# Fitting an antibody to a CENP-V/GFA domain-containing protein

The antibody covered a patch of its target, a CENP-V/GFA domain-containing protein, centred on a short loop of threonine, proline, serine and glycine. The patch also took in a helix and several strands, each offering a mix of nonpolar and charged side chains. The binder was an Fv, the paired variable domains of a heavy and a light chain. All structures and changes in binding described here were computed, not measured.

Target sequence: MEHRGGCHCGNLRVKLRLTRPPGDNPLRSCSCSFCRAHATRTLSDPGGLFEVWAEDWSLVEHYRFGSQTADFLICRRCGVYVGAVCETPSGLRAVVNTKALDDREAFSQGPTRRDHEGETTEARLARRGANWMPAVLHRAD

Starting binder: VH: QVQLVQSGAEVKKPGASVKVSCKAFGYTFTKHWIHWVRQAPGQGLEWVGWIYPKYGMTNYAQKFQGRVTMTRDTSISTAYMELSRLRSDDTAVYYCARLRAQLGALDIWGQGTMVTVSS VL: DIQMTQSPSSVSASVGDRVTIACRASESDGIVLNWYQQRPGKAPQLLIYAADLLQSGVPSRFSGSGSGTDFTLTINSLQPEDFATYYCQQYHKNRSTFGGGTKLEIK

In silico complex, binder last:
């Protein structure tokens, strides 16, 4: 199943391929201050694919905080957060902010709170490599 | 030019060890995983394992657990694979390859190192 | 570890033909699937990543498809330089395996 989305101004565009219907995908609410401030509902399907394009990649913020292990992709022009990416032993992996999808209302299931305190960098990369979805950033370089 | 350059061919006896080197050029060595893949004569590709040069983390195929050790020296942008207790069926070309994390794929391969194990 | 079954093991075809090569994984969860071409005496080269995305510089006659456990590589309008062996590769739980390979011979 294919889902599209992006930021408000159109600079960031995303495509999400899932192996299950929207309602069958567990949503997560991260307890960190960034995710709470954005009221995010994040999703990852290890069998899926998250693709990101930008009209102008210089207008895309790769925001890092906390452990500095993931890039939170935010449009600098309109401020919309579309998803986070991480380099892992299995390639680039992502979670998507379902609020950035055009059919966001189809993802109405209640979220599960997630907390990963005390996790080593090695364990974090391994977990994301196994559980986050494959991702591609379509940029020239 | 982005490339991986491997050490030369080796001839070993059963029971010995071999250490193959893989030197990276033209990119930041610590930003990409290095995978090792072997190919016996006339056979297919077989994954041996990977190392992440930044942290030295490794993961090995089940078949090689206990016999393979992957290391790196970040000061010379070089990865190593050591295989111990060699058997005749370890005779193969051993490749190193760079995982391009954005692709999730092995986009640059070394030229290969022939390791021959014979009595 | 996931087993990858690749078929056929060899195929003979003529210039201009369409060739399809199949790869099946023993499990579907967490699969990232890639395709490689290996010409005789050379190291493999990446063709397709993420099941269906074409690597830079690869001719458009190559395409990939599939999801779950079943994946295919298609070569449209086969050319003489496509004589090679083709391998699928997957990642699962931070480990990898290759398919057994498909040798493509040009008649």
């Amino acid at each position: 199943m294919e889902h599209r989305g992006g930021c408000h101004c159109g600079n960031l565009r995303v495509k999400l391929r899932l192996t299950r219907p929207p309602g069958d995908n567990p949503l997560r609410s991260c307890s960190c201050s960034f995710c709470r401030a954005h009221a995010t509902r994040t999703l990852s399907d290890p069998g899926g694919l998250f693709e990101v394009w930008a009209e102008d990649w210089s207008l895309v913020e790769h925001y890092r905080f906390g452990s500095q292990t993931a890039d939170f992709l935010i449009c600098r022009r309109c401020g919309v957060y579309v998803g986070a990416v991480c380099e892992t032993p299995s390639g680039l992996r992502a979670v998507v902010n379902t609020k950035a999808l055009d059919d966001r209302e189809a993802f109405s299931q209640g979220p599960t709170r997630r907390d990963h305190e005390g996790e080593t960098t090695e364990a974090r990369l391994a977990r994301r490599g196994a559980n986050w979805m494959p991702a591609v950033l379509h940029r020239a370089d | 030019q982005v490339q991986l350059v491997q050490s030369g061919a080796e001839v070993k006896k059963p029971g010995a060890s071999v250490k193959v080197s893989c030197k990276a050029f033209g990119y930041t060595f610590t930003k990409h995983w290095i995978h090792w893949v072997r190919q016996a004569p006339g056979q297919g590709l077989e994954w041996v394992g990977w190392i992440y040069p930044k942290y030295g983390m490794t993961n090995y195929a089940q078949k090689f657990q206990g016999r393979v050790t992957m290391t790196r020296d970040t000061s010379i942008s070089t990865a190593y694979m050591e295989l111990s207790r060699l058997r005749s069926d370890d005779t193969a070309v051993y490749y190193c390859a760079r995982l391009r994390a954005q692709l999730g794929a092995l986009d640059i391969w070394g030229q290969g190192t022939m390791v021959t194990v014979s009595s | 570890d996931i087993q990858m079954t690749q078929s056929p093991s060899s195929v003979s075809a003529s210039v201009g033909d369409r060739v399809t090569i199949a790869c099946r994984a023993s499990e579907s969860d967490g699969i990232v699937l890639n395709w490689y071409q290996q010409r005789p005496g050379k190291a493999p080269q990446l063709l397709i990543y993420a099941a269906d995305l074409l690597q830079s510089g690869v001719p458009s006659r190559f395409s990939g498809s599939g999801s779950g456990t079943d994946f295919t590589l298609t070569i449209n309008s086969l050319q003489p330089e496509d004589f090679a062996t083709y391998y699928c590769q997957q990642y699962h739980k931070n480990r990898s395996t290759f398919g057994g390979g498909t040798k493509l011979e040009i008649k």

Binder residues carry the prefix H: for the heavy chain or L: for the light chain, and residues without a prefix belong to the target. Numbering is sequential along each chain and follows no antibody scheme. Each round edited the parent sequence, meaning the best design up to that point, and was compared with it.

In the starting model, the antibody's binding loops, or CDRs, gathered around the central target loop. H:Trp33 and H:Trp50 lay against Pro89, while L:Tyr91 and L:Asn94 met Ser90. CDR-H2 reached the helix at Thr121, Glu122 and Leu125, and the light chain covered the strand bearing Pro134 and Val136.

## 1. L:Leu53Tyr

The L:Leu53Tyr variant was predicted to bind the target more tightly than the starting design. In CDR-L2, the leucine had rested against Val136 and His138, whereas the tyrosine only grazed Leu49 and Glu51. Elsewhere, H:Tyr52 gained a hydrogen bond to Glu87, H:Leu99 met Ser90, and H:Lys54 came near the similarly charged Arg64. H:Ala101 lost its packing against Glu87 and Gly91, and L:Tyr49 left Val136.

A ring tipped with a hydroxyl may suit this partly polar area better than leucine does, although such light contacts did not clearly explain the gain. The variant became the parent sequence.

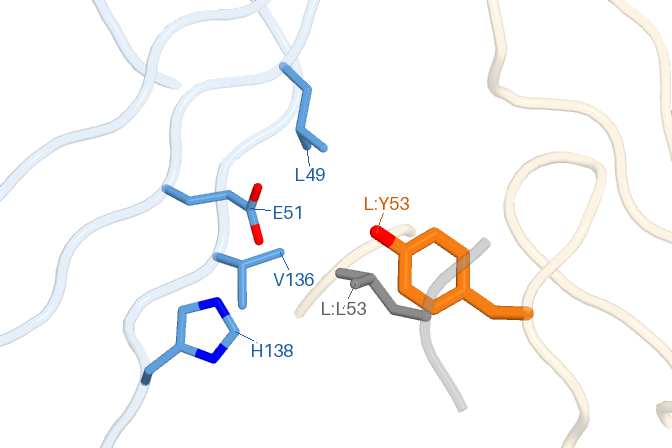
L:Leu53Tyr, with the old side chain in gray, the new one in orange, and target residues Leu49, Glu51, Val136 and His138 in blue. The close-ups each come from a single predicted structure, whose polar contacts are dashed; the text follows the consensus of the predictions, so the two can differ.

## 2. H:Met57Tyr

According to the model, H:Met57Tyr probably left affinity about where it was. The methionine, in CDR-H2, had lain along the target helix at Glu122 and Leu125. Tyrosine kept both contacts and added Thr121, while H:Lys54 moved away from Arg64. The aromatic ring apparently supplied a nonpolar surface as serviceable as methionine's, but its extra reach brought no clear benefit. The parent sequence kept methionine.

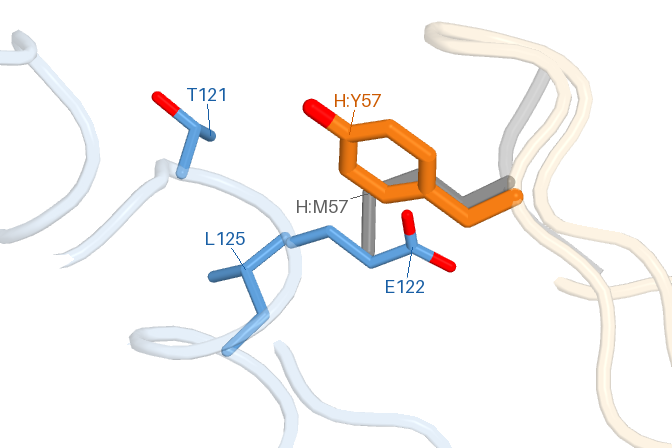
H:Met57Tyr beside target residues Thr121, Glu122 and Leu125.

## 3. H:Gln102Ser

Swapping in H:Gln102Ser gave a weaker predicted binder. This CDR-H3 glutamine had pressed against Leu92 and Val136 and formed a hydrogen bond with the backbone of Leu137. Serine merely brushed those residues and Ala135. The neighbouring H:Leu103 lost Val136, and H:Tyr52 lost its bond to Glu87.

Serine can form hydrogen bonds too, but it was probably too short to span the same gap. New contacts elsewhere, including a salt bridge from H:Arg100 to Asp141, did not make up the difference, and the edit was dropped.

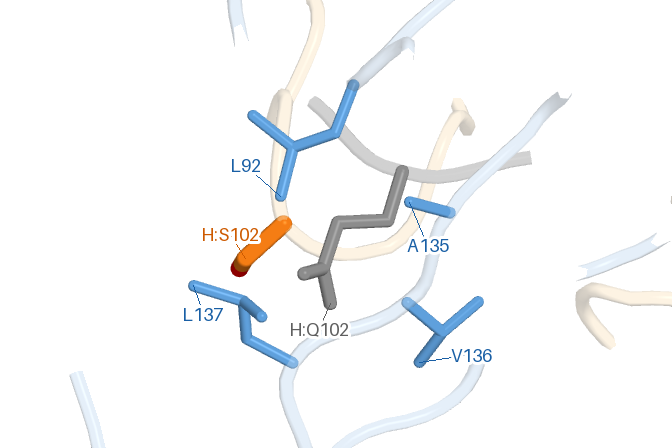
H:Gln102Ser with target residues Leu92, Ala135, Val136 and Leu137.

## 4. H:Leu99Trp

The prediction for H:Leu99Trp was that, if tested, it would come out far behind the parent sequence. The leucine, at the start of CDR-H3, had sat against Pro89 and Ser90. The variant could not be placed reliably on the target, so its contacts were unknown. A plausible inference was that tryptophan's double ring needed more room than the space beside the central loop allowed. Leucine stayed.

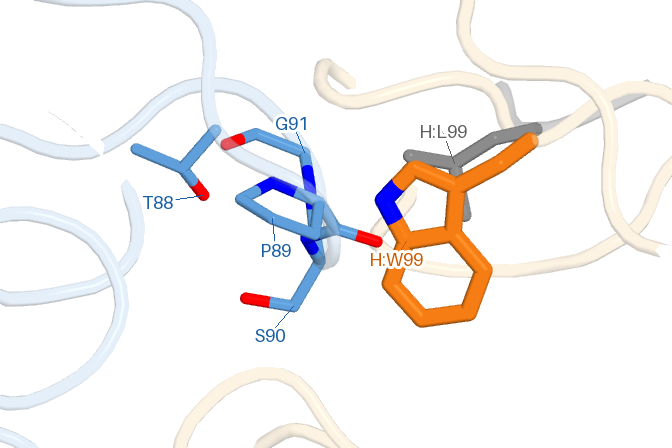
H:Leu99Trp laid onto the parent sequence's pose, with target residues Thr88, Pro89, Ser90 and Gly91.

## 5. H:His35Glu

With H:His35Glu in place, computed binding was much weaker than for the parent sequence. The CDR-H1 histidine had formed a hydrogen bond with the backbone of Pro89, and the glutamate variant yielded no trustworthy complex.

A proline within a chain has no backbone NH, so its hydrogen-bonding partner must donate to its carbonyl oxygen. Histidine can do that and a charged glutamate cannot, which may account for the loss. The edit was not kept.

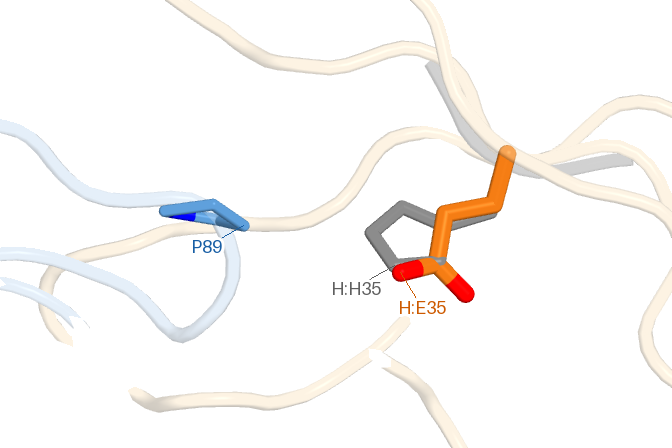
H:His35Glu laid onto the parent sequence's pose, next to target residue Pro89.

## 6. H:Gln102Gly

Modelled with the target, the H:Gln102Gly variant seemed a far weaker binder. Glycine has no side chain to replace the glutamine's contacts with Leu92, Val136 and Leu137, and the model found no dependable arrangement for the complex.

Together with round 3, this suggested that reach mattered here: shortening the side chain hurt, and removing it hurt more. Glycine may also have made CDR-H3 more flexible and harder to hold in shape. Glutamine was retained.

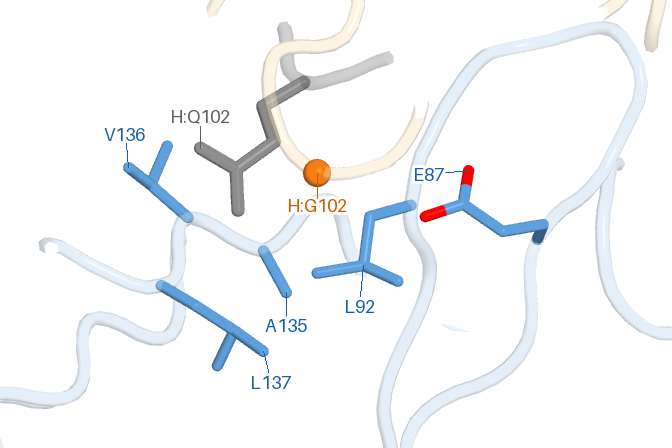
H:Gln102Gly with target residues Glu87, Leu92, Ala135, Val136 and Leu137.

## 7. H:Trp33Met

The H:Trp33Met variant was predicted to bind much less tightly than the parent sequence. The CDR-H1 tryptophan had spread across Glu87, Thr88 and Pro89. With methionine, the binder's position was too uncertain for contacts to be read. A flexible nonpolar chain may have been a poor substitute for the flat ring, though one substitution could not establish what the position required. The edit was set aside.

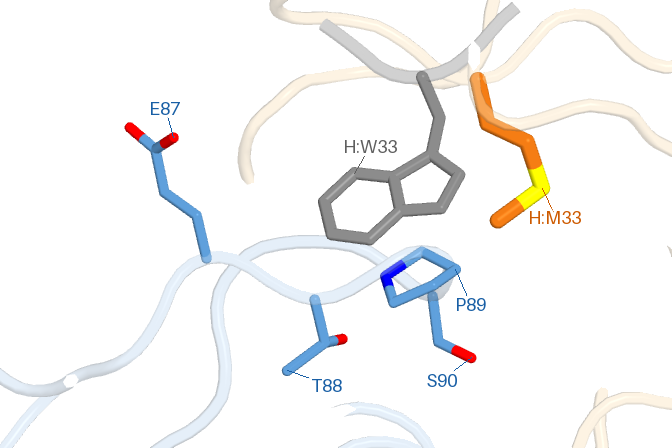
H:Trp33Met beside target residues Glu87, Thr88, Pro89 and Ser90.

## 8. H:Trp33Ser and H:Ala101Gln

According to the model, H:Trp33Ser and H:Ala101Gln together probably raised affinity by a large margin. Serine gave up the tryptophan's broad contact and formed a hydrogen bond with the backbone of Pro89. In CDR-H3, glutamine kept the backbone-to-backbone hydrogen bond that alanine had made with Leu92. Around them, H:Tyr52 traded its bond to Glu87 for packing against Thr88 and Pro89, and H:Met57 reached Pro89 as H:Leu99 lost touch with it.

A small polar residue at H:33 may have let the target loop settle against CDR-H2 while supplying a hydrogen bond that methionine could not. Neither edit was tried alone, however, so the credit belonged to the pair. Both entered the parent sequence.

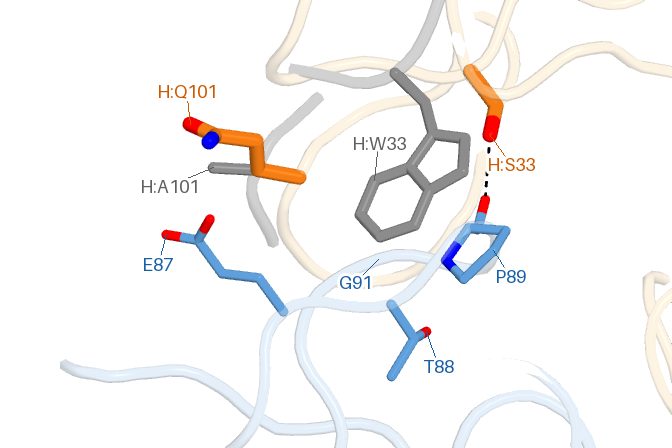
H:Trp33Ser and H:Ala101Gln with target residues Glu87, Thr88, Pro89 and Gly91.

## 9. L:Tyr91Asn

Swapping in L:Tyr91Asn left predicted binding much like that of the parent sequence. The CDR-L3 tyrosine had both leaned on Ser90 and formed a hydrogen bond with it, while asparagine made no lasting contact with the target. The contacts did not explain why this cost so little, a reminder that an interaction visible in a model need not contribute much. The parent sequence kept tyrosine.

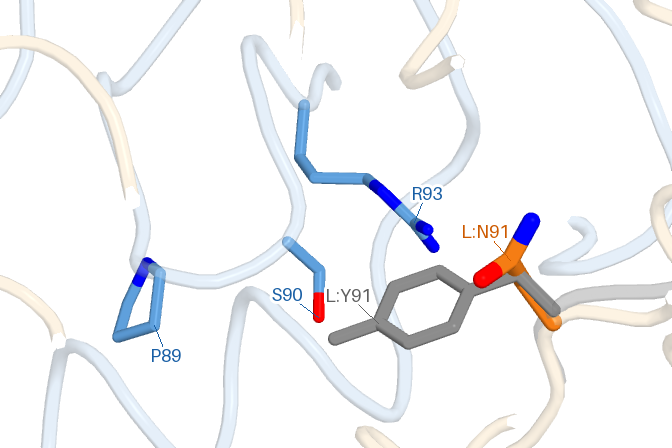
L:Tyr91Asn with target residues Pro89, Ser90 and Arg93.

## 10. H:Leu103Phe

H:Leu103Phe was expected to come out level with the parent sequence if tested. The CDR-H3 leucine had touched Leu49 and Val136. Phenylalanine kept Leu49, exchanged Val136 for Pro134, and made a backbone-to-backbone hydrogen bond with Ala135.

Salt bridges appeared from L:Asp29 to Arg20 and from L:Asp52 to Arg17, but H:Gln102 lost Leu92, and L:Ile31 lost Gly47 and Leu49. Gains and losses seemed to cancel, with either hydrophobic residue suiting this nonpolar stretch. Leucine remained.

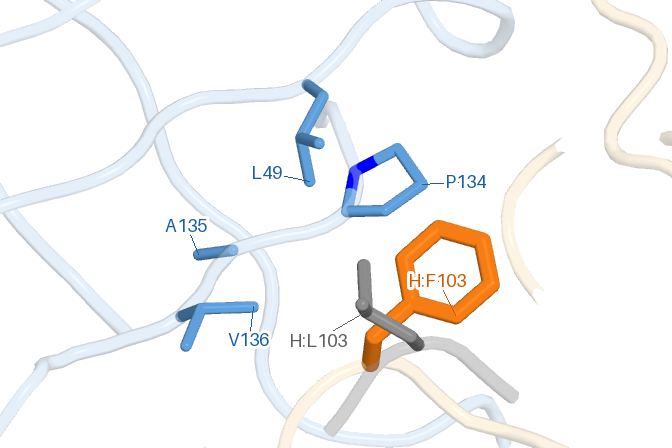
H:Leu103Phe among target residues Leu49, Pro134, Ala135 and Val136.

## 11. H:Met57Lys

With H:Met57Lys in place, modelled binding was far weaker than for the parent sequence. Since round 8, the methionine had bridged the target's loop and helix, touching Pro89, Glu122, Leu125 and Ala126. Lysine retained only Glu122. H:Tyr55 also lost Thr121, and L:Ile31 lost Gly47 and Leu49.

Despite the nearby glutamate, this site was largely nonpolar, and probably offered a charged group too little in return for shedding its water. The edit was dropped.

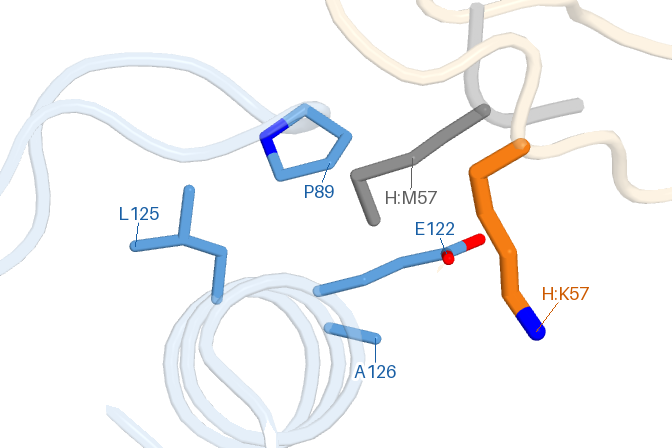
H:Met57Lys with target residues Pro89, Glu122, Leu125 and Ala126.

## 12. H:Met57Asp

In the modelled complex, the H:Met57Asp variant appeared to be a much weaker binder. Aspartate lost Pro89, Leu125 and Ala126 and lay against Glu122, bringing negative charges together. Farther away, L:Asp52 gained a salt bridge to Arg17 and L:Ile31 lost Leu49.

Repulsion may have contributed, but the oppositely charged lysine had also fared badly, so lost nonpolar packing was the likelier common cause. Methionine stayed.

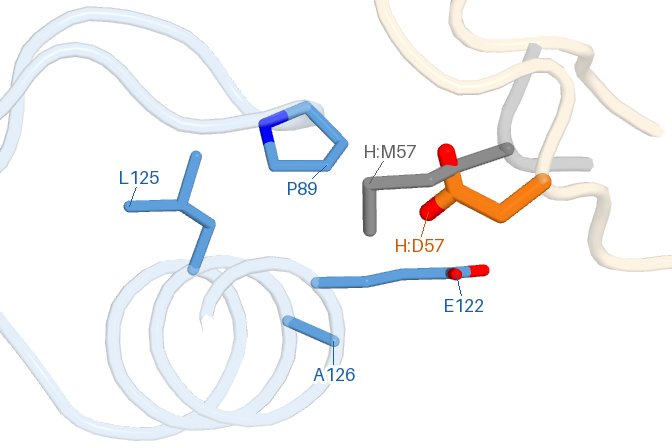
H:Met57Asp beside target residues Pro89, Glu122, Leu125 and Ala126.

## 13. H:Tyr52Arg and H:Gly104Lys

The variant carrying H:Tyr52Arg and H:Gly104Lys was predicted to bind far less tightly than the parent sequence. The CDR-H2 tyrosine had covered Thr88 and Pro89, and the CDR-H3 glycine had just skimmed Ser90. No reliable placement emerged for the variant.

Long, positively charged side chains may have crowded the central loop, but the loss could have come from either edit or both. Neither was carried forward.

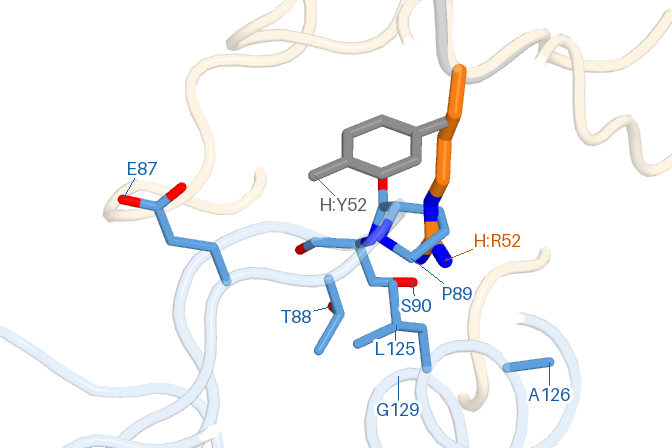
H:Tyr52Arg laid onto the parent sequence's pose, with target residues Glu87 to Ser90, Leu125, Ala126 and Gly129.

## 14. L:Val32Asn

By the model's account, L:Val32Asn probably improved affinity. The CDR-L1 valine had rested on Pro134, whereas asparagine formed a hydrogen bond with the backbone of Pro46, in another target loop. A hydrogen bond that L:Tyr53 had by then made with Glu51 disappeared, as did the contact between L:Asn94 and Gly129.

Asparagine's amide can donate to a backbone carbonyl, which valine's side chain cannot, and that bond plausibly outweighed the losses. The edit joined the parent sequence.

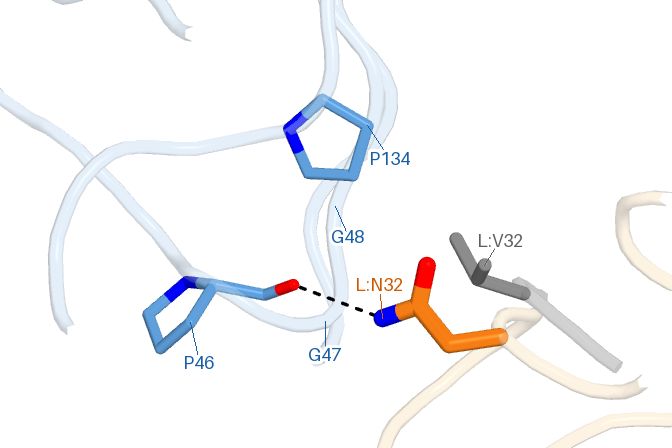
L:Val32Asn with target residues Pro46, Gly47, Gly48 and Pro134.

## 15. H:Met57Arg

Swapping in H:Met57Arg produced a far weaker predicted binder. Arginine formed a salt bridge with Glu122 and still touched Ala126, but it gave up the methionine's contacts with Pro89 and Leu125.

Even a matched pair of charges apparently could not replace that packing. This reading fitted the other edits at the position, since tyrosine had been tolerated in an earlier parent sequence while lysine and aspartate had not been in a later one. The edit was discarded.

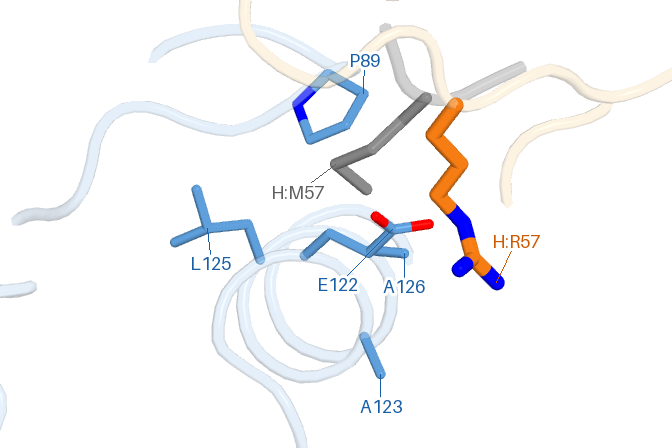
H:Met57Arg with target residues Pro89, Glu122, Ala123, Leu125 and Ala126.

## The final design and what the target wants

The best design was the one from round 14, carrying H:Trp33Ser, H:Ala101Gln, L:Val32Asn and L:Leu53Tyr. It was predicted to bind far better than the start, and its interface was modelled with confidence.

Final binder: VH: QVQLVQSGAEVKKPGASVKVSCKAFGYTFTKHSIHWVRQAPGQGLEWVGWIYPKYGMTNYAQKFQGRVTMTRDTSISTAYMELSRLRSDDTAVYYCARLRQQLGALDIWGQGTMVTVSS VL: DIQMTQSPSSVSASVGDRVTIACRASESDGINLNWYQQRPGKAPQLLIYAADYLQSGVPSRFSGSGSGTDFTLTINSLQPEDFATYYCQQYHKNRSTFGGGTKLEIK

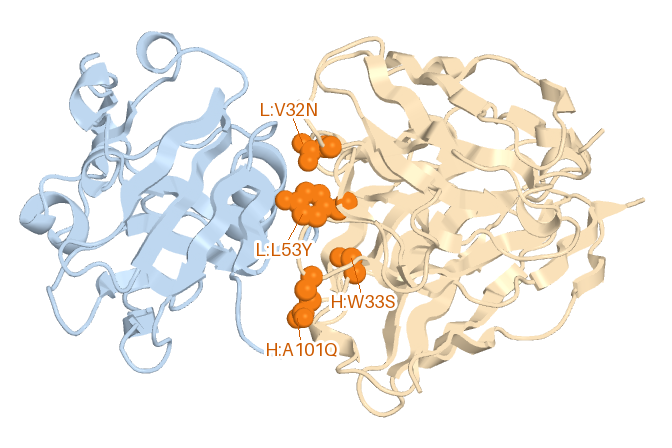
The whole final complex, with the target in pale blue, the binder in pale orange, and side chains that differ from the start as orange spheres.

The predictions favored a close fit around Pro89 and Ser90. In the final model, H:Trp50, H:Tyr52 and H:Leu99 supplied aromatic and aliphatic packing, while H:Ser33 and L:Asn94 supplied hydrogen bonds. Serine at H:33 was supported only in combination with H:Gln101, whose backbone bonded to Leu92.

On either side of that loop, the predictions favored an uncharged, largely nonpolar residue at H:57 against the helix, and a side chain with glutamine's reach and polar tip at H:102 against the strands. In the light chain, they preferred residues able to form hydrogen bonds: L:Asn32 met the backbone of Pro46, and L:Tyr53 ended up bonded to Arg17. There was some latitude at H:103, which accepted leucine or phenylalanine, and at L:91, which accepted tyrosine or asparagine.

The predictions weighed against charge of either sign at H:57, a shortened side chain at H:102, tryptophan at H:99, glutamate at H:35, methionine at H:33, and the pairing of arginine at H:52 with lysine at H:104. Overall, they favored preserved nonpolar packing and hydrogen bonds to the target's backbone over added salt bridges.